# Designing a minibinder against a DNA-binding response regulator

The target is a DNA-binding response regulator from the FCB group.

Target sequence: MIMLTALGTTEDIVKGLDAGADDYLVKPFSFQELEARIKALLRRNKEVTSNLLTCDNLILDCNTRRAKRGNIDIDLTVKEYRLLEYFMTHQGVALSRITLLKDVWDKNFDTNTNIVDVYVNYLRVKIDRDFDKKLIHTVVGLGYIMNT

Starting binder: SLFMKMMKLLIELLNIIIIISLAKSSPSSEYVAKLAKRLLKYLRKLKREDVTTKEFIKELKKAVKEIEDNSDDFKDEVDVMKQAIQWLKQQLQ

Here is the predicted structure of the unmutated complex.
């Protein structure tokens, strides 16, 4: 049933179901009309979703800087947010400690990269520890990757 | 082809359903996200010709009913997916 409507009375409901169900079921659907309806829905929802990043059941709202995984709200510090956002915008890419230091901490090569490991661990505790599916993975000899 | 355009539109619609459902963070919305992800898997199989259009329509009908039964948040999306089912059935004849 494409559309069901109730008209407010038992008599109206019976008449409406007979006429309405028949009318809606036999209405021709041009591809162009259906395409326009779907695109309108996509536009309507784009403003709501344009600032959301997702990986599996993890979602990050870039406007509020808040994260959720499943039903669990995840509180992030400013640096944890920046690191997570970077991973989520580079999913599937192995990211070196040097790259992460440069792009997330805005630092050059003369700084010790251990801070990257510390913050990756902070993120793992918050987003991975209590879940069977881990999203942040170590790539031995290379750095870190976020995958589904 | 119009068939491939419909598949692309359905992919975009299902992705929107997933994102909105994850943002709501309830057990029913997580189930809806799971249903939409399963449909995306079927769409990829359909594009690879690993399932038939008839098989995909069957799964789409089932998933649309489950989404409708488990959420009031996607009434317009459910309606257009029902219309897409009818359009797809016409392509089989």
């Amino acid at each position: 049933m494409i559309m069901l409507t109730a008209l407010g009375t038992t008599e109206d409901i019976v008449k409406g179901l007979d006429a309405g169900a028949d009318d809606y079921l036999v209405k021709p659907f041009s591809f162009q009309e259906l395409e326009a309806r779907i695109k309108a829905l996509l536009r309507r929802n784009k403003e709501v979703t344009s600032n959301l990043l997702t990986c599996d059941n993890l979602i990050l709202d870039c406007n509020t800087r808040r994260a959720k995984r499943g039903n669990i709200d995840i509180d992030l510090t400013v640096k944890e947010y920046r690191l997570l956002e970077y991973f989520m915008t580079h999913q599937g890419v192995a990211l070196s400690r040097i790259t992460l230091l440069k792009d997330v901490w805005d630092k050059n090569f003369d700084t010790n990269t251990n801070i990257v490991d510390v913050y990756v661990n902070y993120l793992r505790v918050k987003i991975d520890r209590d879940f069977d599916k881990k999203l942040i993975h170590t790539v031995v000899g290379l750095g870190y990757i976020m995958n589904t | 082809s119009l068939f491939m355009k419909m598949m692309k539109l359905l992919i975009e619609l299902l992705n929107i359903i997933i994102i909105i459902s994850l943002a709501k963070s309830s057990p029913s919305s997580e189930y809806v996200a799971k249903l939409a992800k399963r449909l995306l898997k079927y769409l990829r199989k359909l594009k690879r010709e690993d399932v038939t259009t008839k098989e995909f329509i069957k799964e789409l009908k089932k998933a649309v009913k489950e989404i409708e039964d488990n959420s009031d948040d996607f009434k317009d999306e459910v309606d257009v997916m029902k219309q897409a089912i009818q359009w797809l059935k016409q392509q089989l004849q």

All structures and binding effects described here are computed predictions, not laboratory measurements.

## Step 1

What does M6E/L9I/K37F/D76L do to the binder's predicted affinity? It lowers it sharply, so the starting design stays the incumbent.

The variant has no reliable pose. Originally, binder Met6 lies against the target's Phe31 and Leu34, Leu9 touches its Glu35, Ile38 and Lys39, and Asp76 pairs with its Arg44. Putting a charge on an oily patch and removing a salt bridge are both plausible causes.

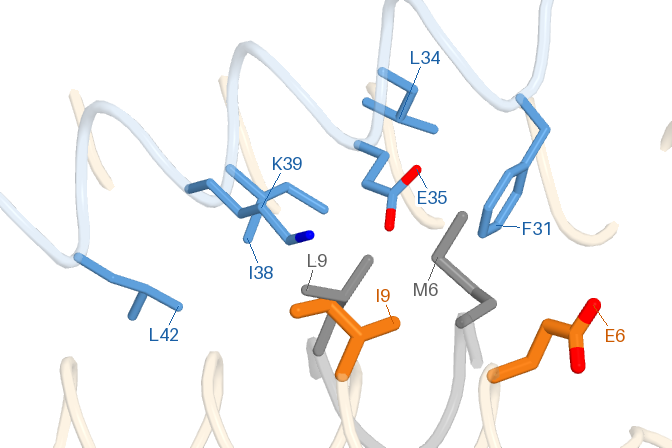
L9I and M6E overlaid on the earlier pose near target Phe31, Leu34 and Ile38, with old side chains gray, new ones orange and target residues blue. The close-ups each come from a single predicted structure, whose polar contacts are dashed; the text follows the consensus of the predictions, so the two can differ.

## Step 2

Does L9Y/E12L/S25I/K37P damage predicted binding? It does, badly.

Again no dependable pose emerges. Tyrosine may be too bulky for binder Leu9's place against target Ile38, and proline at binder position 37 could disrupt helix 2. Isoleucine also cannot make binder Ser25's side-chain hydrogen bond to the backbone of target Gly70.

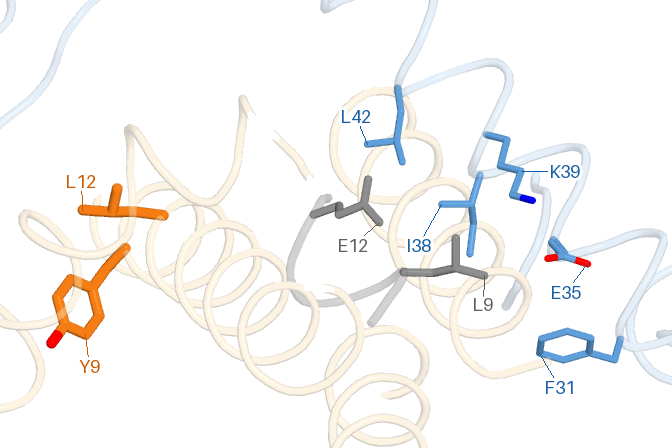
L9Y and E12L overlaid on the earlier pose near target Glu35, Ile38, Lys39 and Leu42.

## Step 3

Does modelled binding survive I16Q/I18V intact? Yes, and it improves, making this variant the incumbent.

In binder helix 1, Ile16 only rests against the target's Asn45 and Thr49. Gln16 keeps those contacts and adds hydrogen bonds to Asn45 and the backbone of target Leu42. An amide suits these polar partners and probably explains the gain, since binder residue 18 makes no lasting contact in either form here.

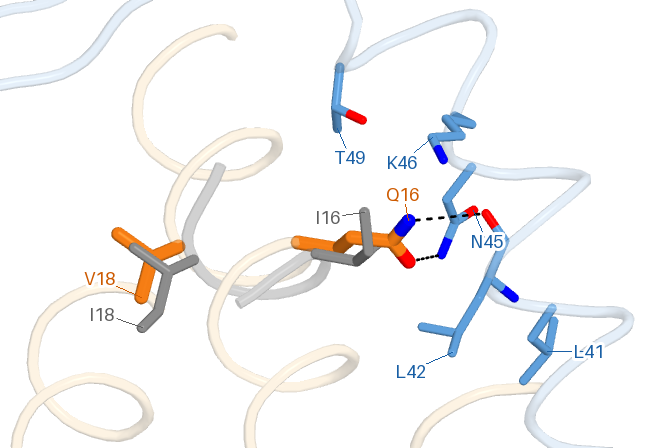
I16Q and I18V, with target Leu42, Asn45 and Thr49.

## Step 4

Does L13N/L22E/E30N/E77S strengthen the binder's predicted hold? No, it gets much weaker.

Binder Leu13 had covered target Leu42, Leu22 had met target Thr54 and Asn57, and Glu77 had hydrogen-bonded to target Asn45. Their polar replacements only graze the surface. A new hydrogen bond from binder Asn30 to target Asn71 evidently cannot compensate.

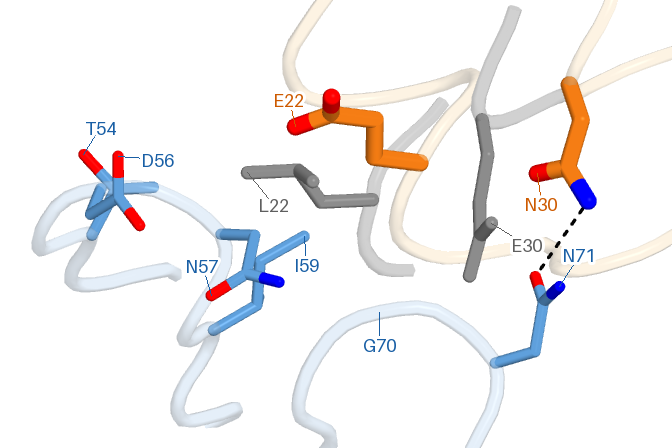
L22E and E30N, with target Thr54, Asn57, Ile59 and Asn71.

## Step 5

Would swapping the incumbent for the L2R/E30N variant improve predicted binding? No, it is a lateral change, and the incumbent stays.

Binder Arg2 leans on target Phe31 as leucine did, presumably through its hydrocarbon stem. Asn30 again bonds to target Asn71, while binder Ser25 loses a hydrogen bond to target Lys68. E30N thus seems an unlikely cause of the previous loss.

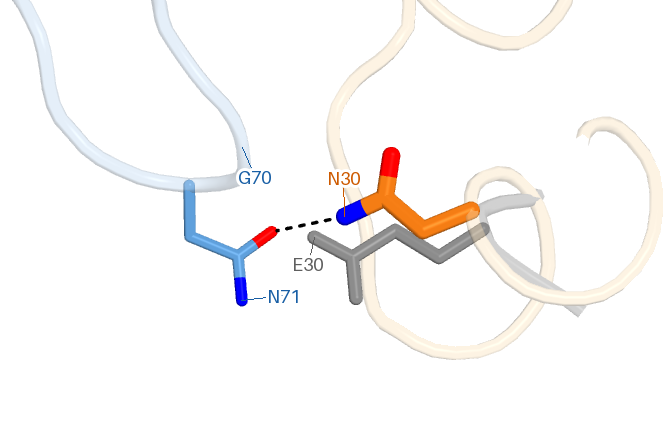
E30N, with target Gly70 and Asn71.

## Step 6

Which way does predicted affinity move with L22E/V80F? Downward.

Binder Glu22 gives up leucine's packing on target Thr54 and Asn57, making a backbone hydrogen bond to target Lys68 instead. In helix 4, Phe80 extends valine's contacts with target Ile38 and Leu41 to Leu34 and Arg37, but nearby binder Asp76 leaves Leu41. Either the new charge or the bulky ring could be responsible.

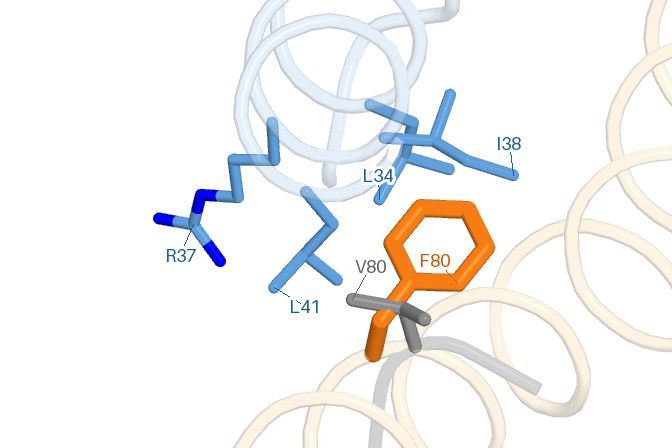
V80F, with target Leu34, Arg37, Ile38 and Leu41.

## Step 7

What does S28A/N70S do to computed affinity? Nothing meaningful, and the incumbent remains.

These binder positions, in helices 2 and 3, have no persistent contact with the target before or after, which fits the unchanged result.

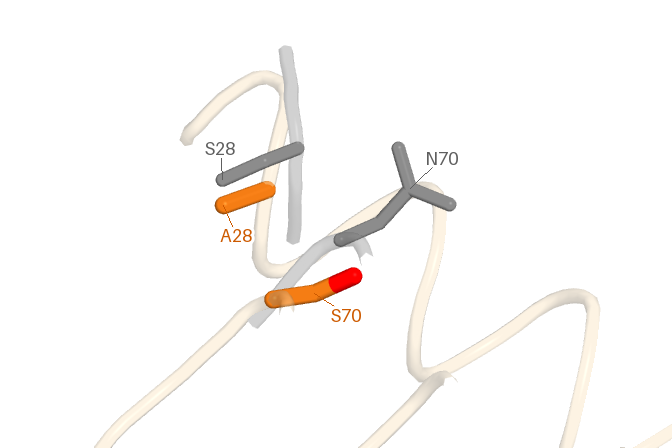
S28A and N70S, with no target residue near enough to draw.

## Step 8

Does A23L/K37Q harm predicted binding? It doesn't; binding improves, and the variant becomes the incumbent.

Binder Ala23 offered a backbone hydrogen bond to target Lys68. Leu23 instead reaches Leu52 on a target strand, bringing two oily side chains together. Binder Gln37 preserves lysine's hydrogen bond to the backbone of target Asp56, so the leucine is the likelier contributor. The gain comes although binder Gln16 loses touch with target Asn45.

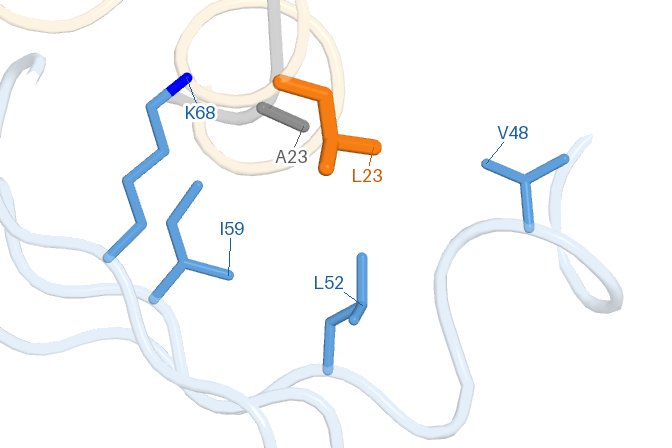
A23L, with target Val48, Leu52, Ile59 and Lys68.

## Step 9

Does predicted binding survive L2E/M81L? Yes, intact but no better, so neither replacement is kept.

Binder Glu2 stays on target Phe31 and adds a hydrogen bond to target Gln32, while binder residue 81 remains off the interface. A bond at the tip of helix 1 may be too exposed to water to be worth much.

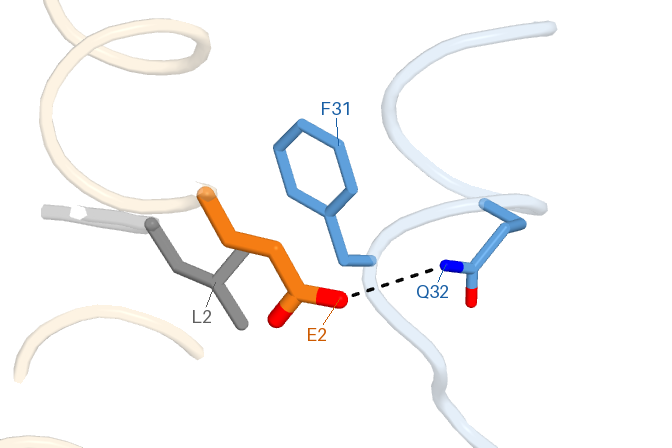
L2E, with target Phe31 and Gln32.

## Step 10

Does L2S/L9F/E12Y/L22E tighten the modelled grip on the target? No, it loosens it greatly.

Binder Ser2 still touches target Phe31, Phe9 adds that ring to leucine's partners, and Tyr12 stays on target Leu42. Binder Glu22 loses target Thr54 and places a charge against nonpolar Ile59. L22E is a recurring suspect, but the largely preserved contacts do not explain so large a drop.

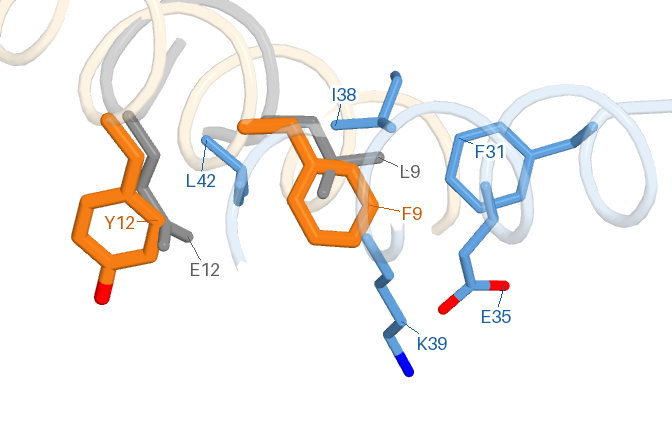
L9F and E12Y, with target Phe31, Ile38, Lys39 and Leu42.

## Step 11

Would the I20A/E77D variant be a predicted improvement on the incumbent? No, a major setback.

Both replacements shorten a binder side chain. Ala20 loses isoleucine's contact with target Asn45 and Thr49. Glu77 had lain against target Leu41, formed a salt bridge with Arg44 and hydrogen-bonded to Asn45, whereas Asp77 only brushes Leu41. The acid keeps its charge but apparently lacks the reach.

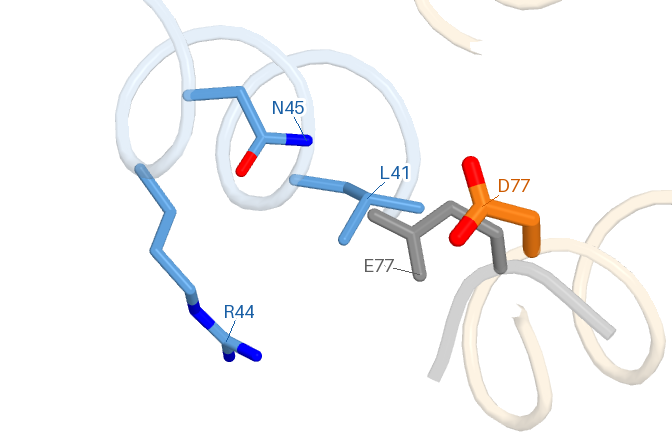
E77D, with target Leu41, Arg44 and Asn45.

## Step 12

In which direction does L2E/L22R/L23D/Q90M move expected affinity? Steeply downward.

Binder Arg22 retains only target Ile59 of leucine's partners. Asp23 gains a salt bridge to target Lys68, but sits against oily Leu52 and near the like charge of Asp61. Binder Met90 loses glutamine's contact with target Pro28. Since L2E was tolerated earlier, the charges at binder positions 22 and 23 are the leading suspects.

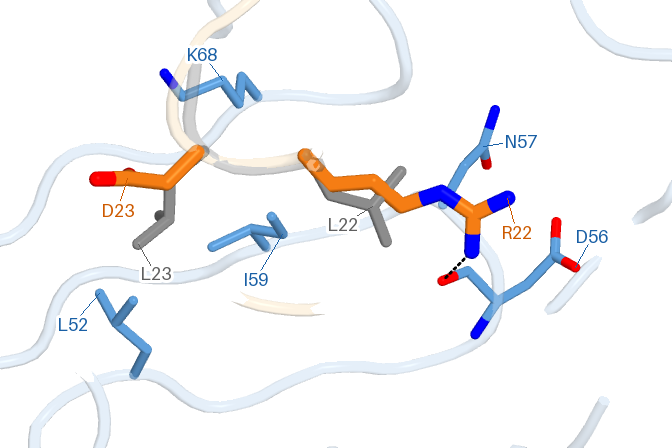
L22R and L23D, with the old binder overlaid on the new pose near target Leu52, Asn57, Ile59 and Lys68.

## Step 13

What does S29N/K45M do to predicted affinity? It holds steady, and the incumbent is retained.

Neither of these positions in binder helix 2 engages the target consistently, with the old side chains or the new.

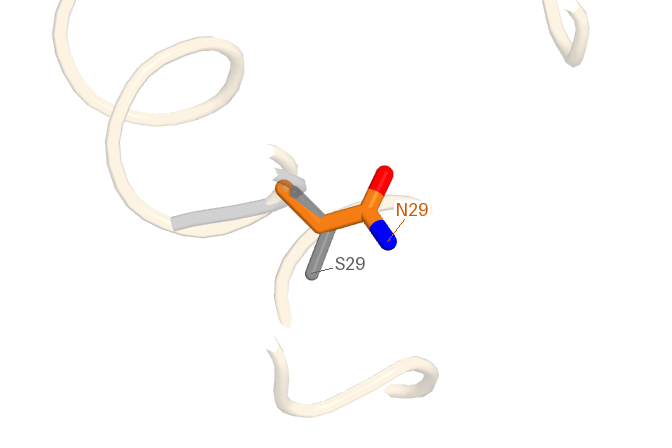
S29N, with no target residue near enough to draw.

## Step 14

Does N15R/S25G/V51I/V80I damage computed binding? It doesn't; binding improves, and this variant takes over as incumbent.

Binder Asn15 had no stable partner, but the longer Arg15 hydrogen-bonds to the backbone of target Leu52. Ile80 keeps valine's hold on target Ile38 and Leu41 and adds Arg37, with less bulk than phenylalanine. Binder Gly25 gives up serine's bond to target Lys68, and residue 51 stays off the interface. Arg15 and Ile80 are plausible contributors, though neither is tested alone.

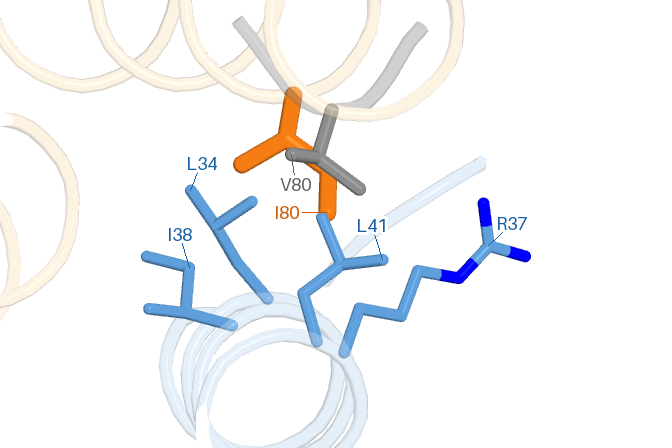
V80I, with target Leu34, Arg37, Ile38 and Leu41.

## Step 15

Does modelled binding come through L2P/Q83A intact? Yes, about unchanged, so the incumbent stands.

Binder Pro2 still meets target Phe31, and proline is usually easy to accommodate at the start of a helix. Binder Ala83 touches target Phe29 as glutamine did, suggesting that the amide is dispensable.

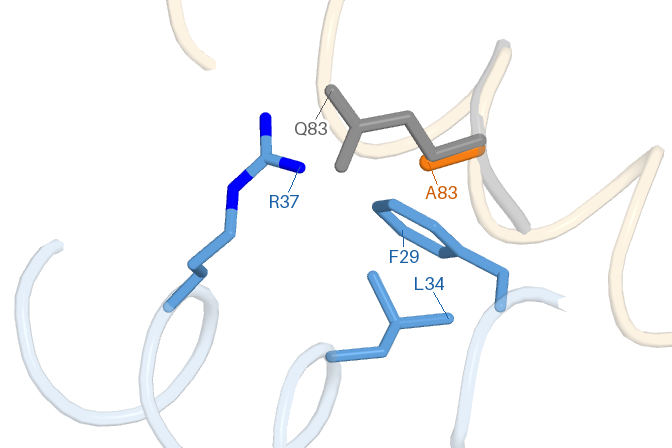
Q83A, with target Phe29, Leu34 and Arg37.

## Step 16

Does L23F/K34E/Q83E/Q90K strengthen predicted binding? No, it becomes far weaker.

Binder Phe23 keeps target Leu52 and makes a backbone hydrogen bond to Lys68, but loses Ile59, while binder Gln16 parts from target Thr49. The ring may fit poorly and shift helix 1. Binder Glu34 and Lys90 lose only glancing contacts, and Glu83's new salt bridge with target Arg37 does not rescue the variant.

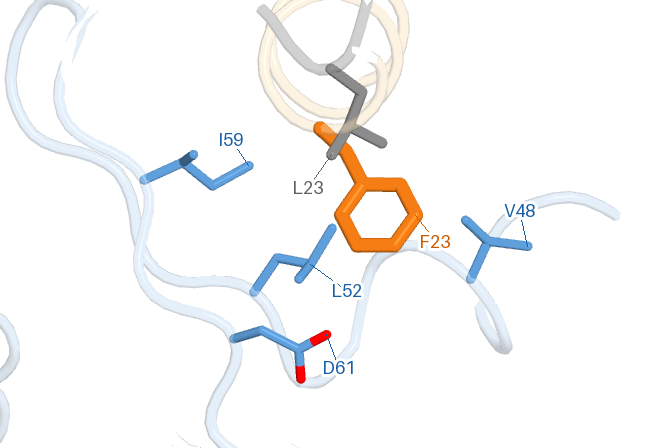
L23F, with target Val48, Leu52, Ile59 and Asp61.

## What this target wants from a binder

The best design comes from step 14 and carries N15R/I16Q/I18V/A23L/S25G/K37Q/V51I/V80I. It is predicted to bind far better than the starting design, with a confidently modelled interface.

Final binder: SLFMKMMKLLIELLRQIVIISLLKGSPSSEYVAKLAQRLLKYLRKLKREDITTKEFIKELKKAVKEIEDNSDDFKDEVDIMKQAIQWLKQQLQ

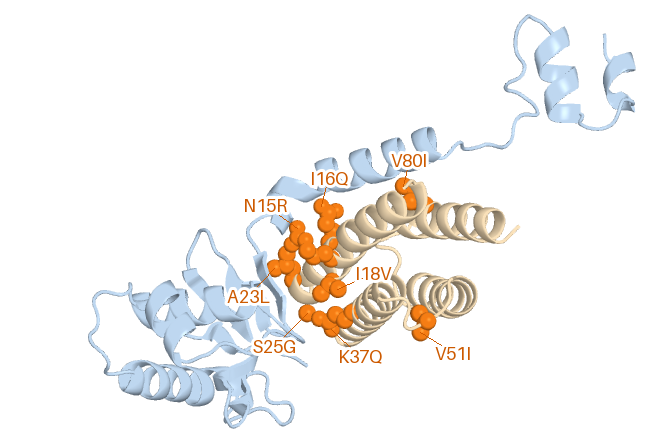
The final complex, with the target pale blue, the binder pale orange and side chains that differ from the start as orange spheres.

The predictions favor nonpolar side chains along the target's helical face. Binder Met6 and Trp87 cover target Phe31 and Leu34, while binder Leu9, Leu13 and Ile80 share target Ile38, Leu41 and Leu42. Further along helix 1, binder Ile19 and Ile20 rest on target Thr49, and leucines at binder positions 22 and 23 cover the target's Leu52, Thr54 and Ile59.

Polar groups are favored where they can reach a partner. Binder Gln16 bonds to target Asn45, Thr49 and the Leu42 backbone, and binder Arg15 and Gln37 bond to the backbone of target Leu52 and Asp56, respectively. Binder Asp76 and Glu77 both pair with target Arg44. Binder position 2 tolerates varied side chains, and position 83 accepts alanine.

The predictions disfavor variants with charges at binder positions 6, 22 or 23, aromatic rings at 9, 23 or 80, or shorter side chains at 20 or 77. Each of these replacements comes with others, so its individual cost remains an inference.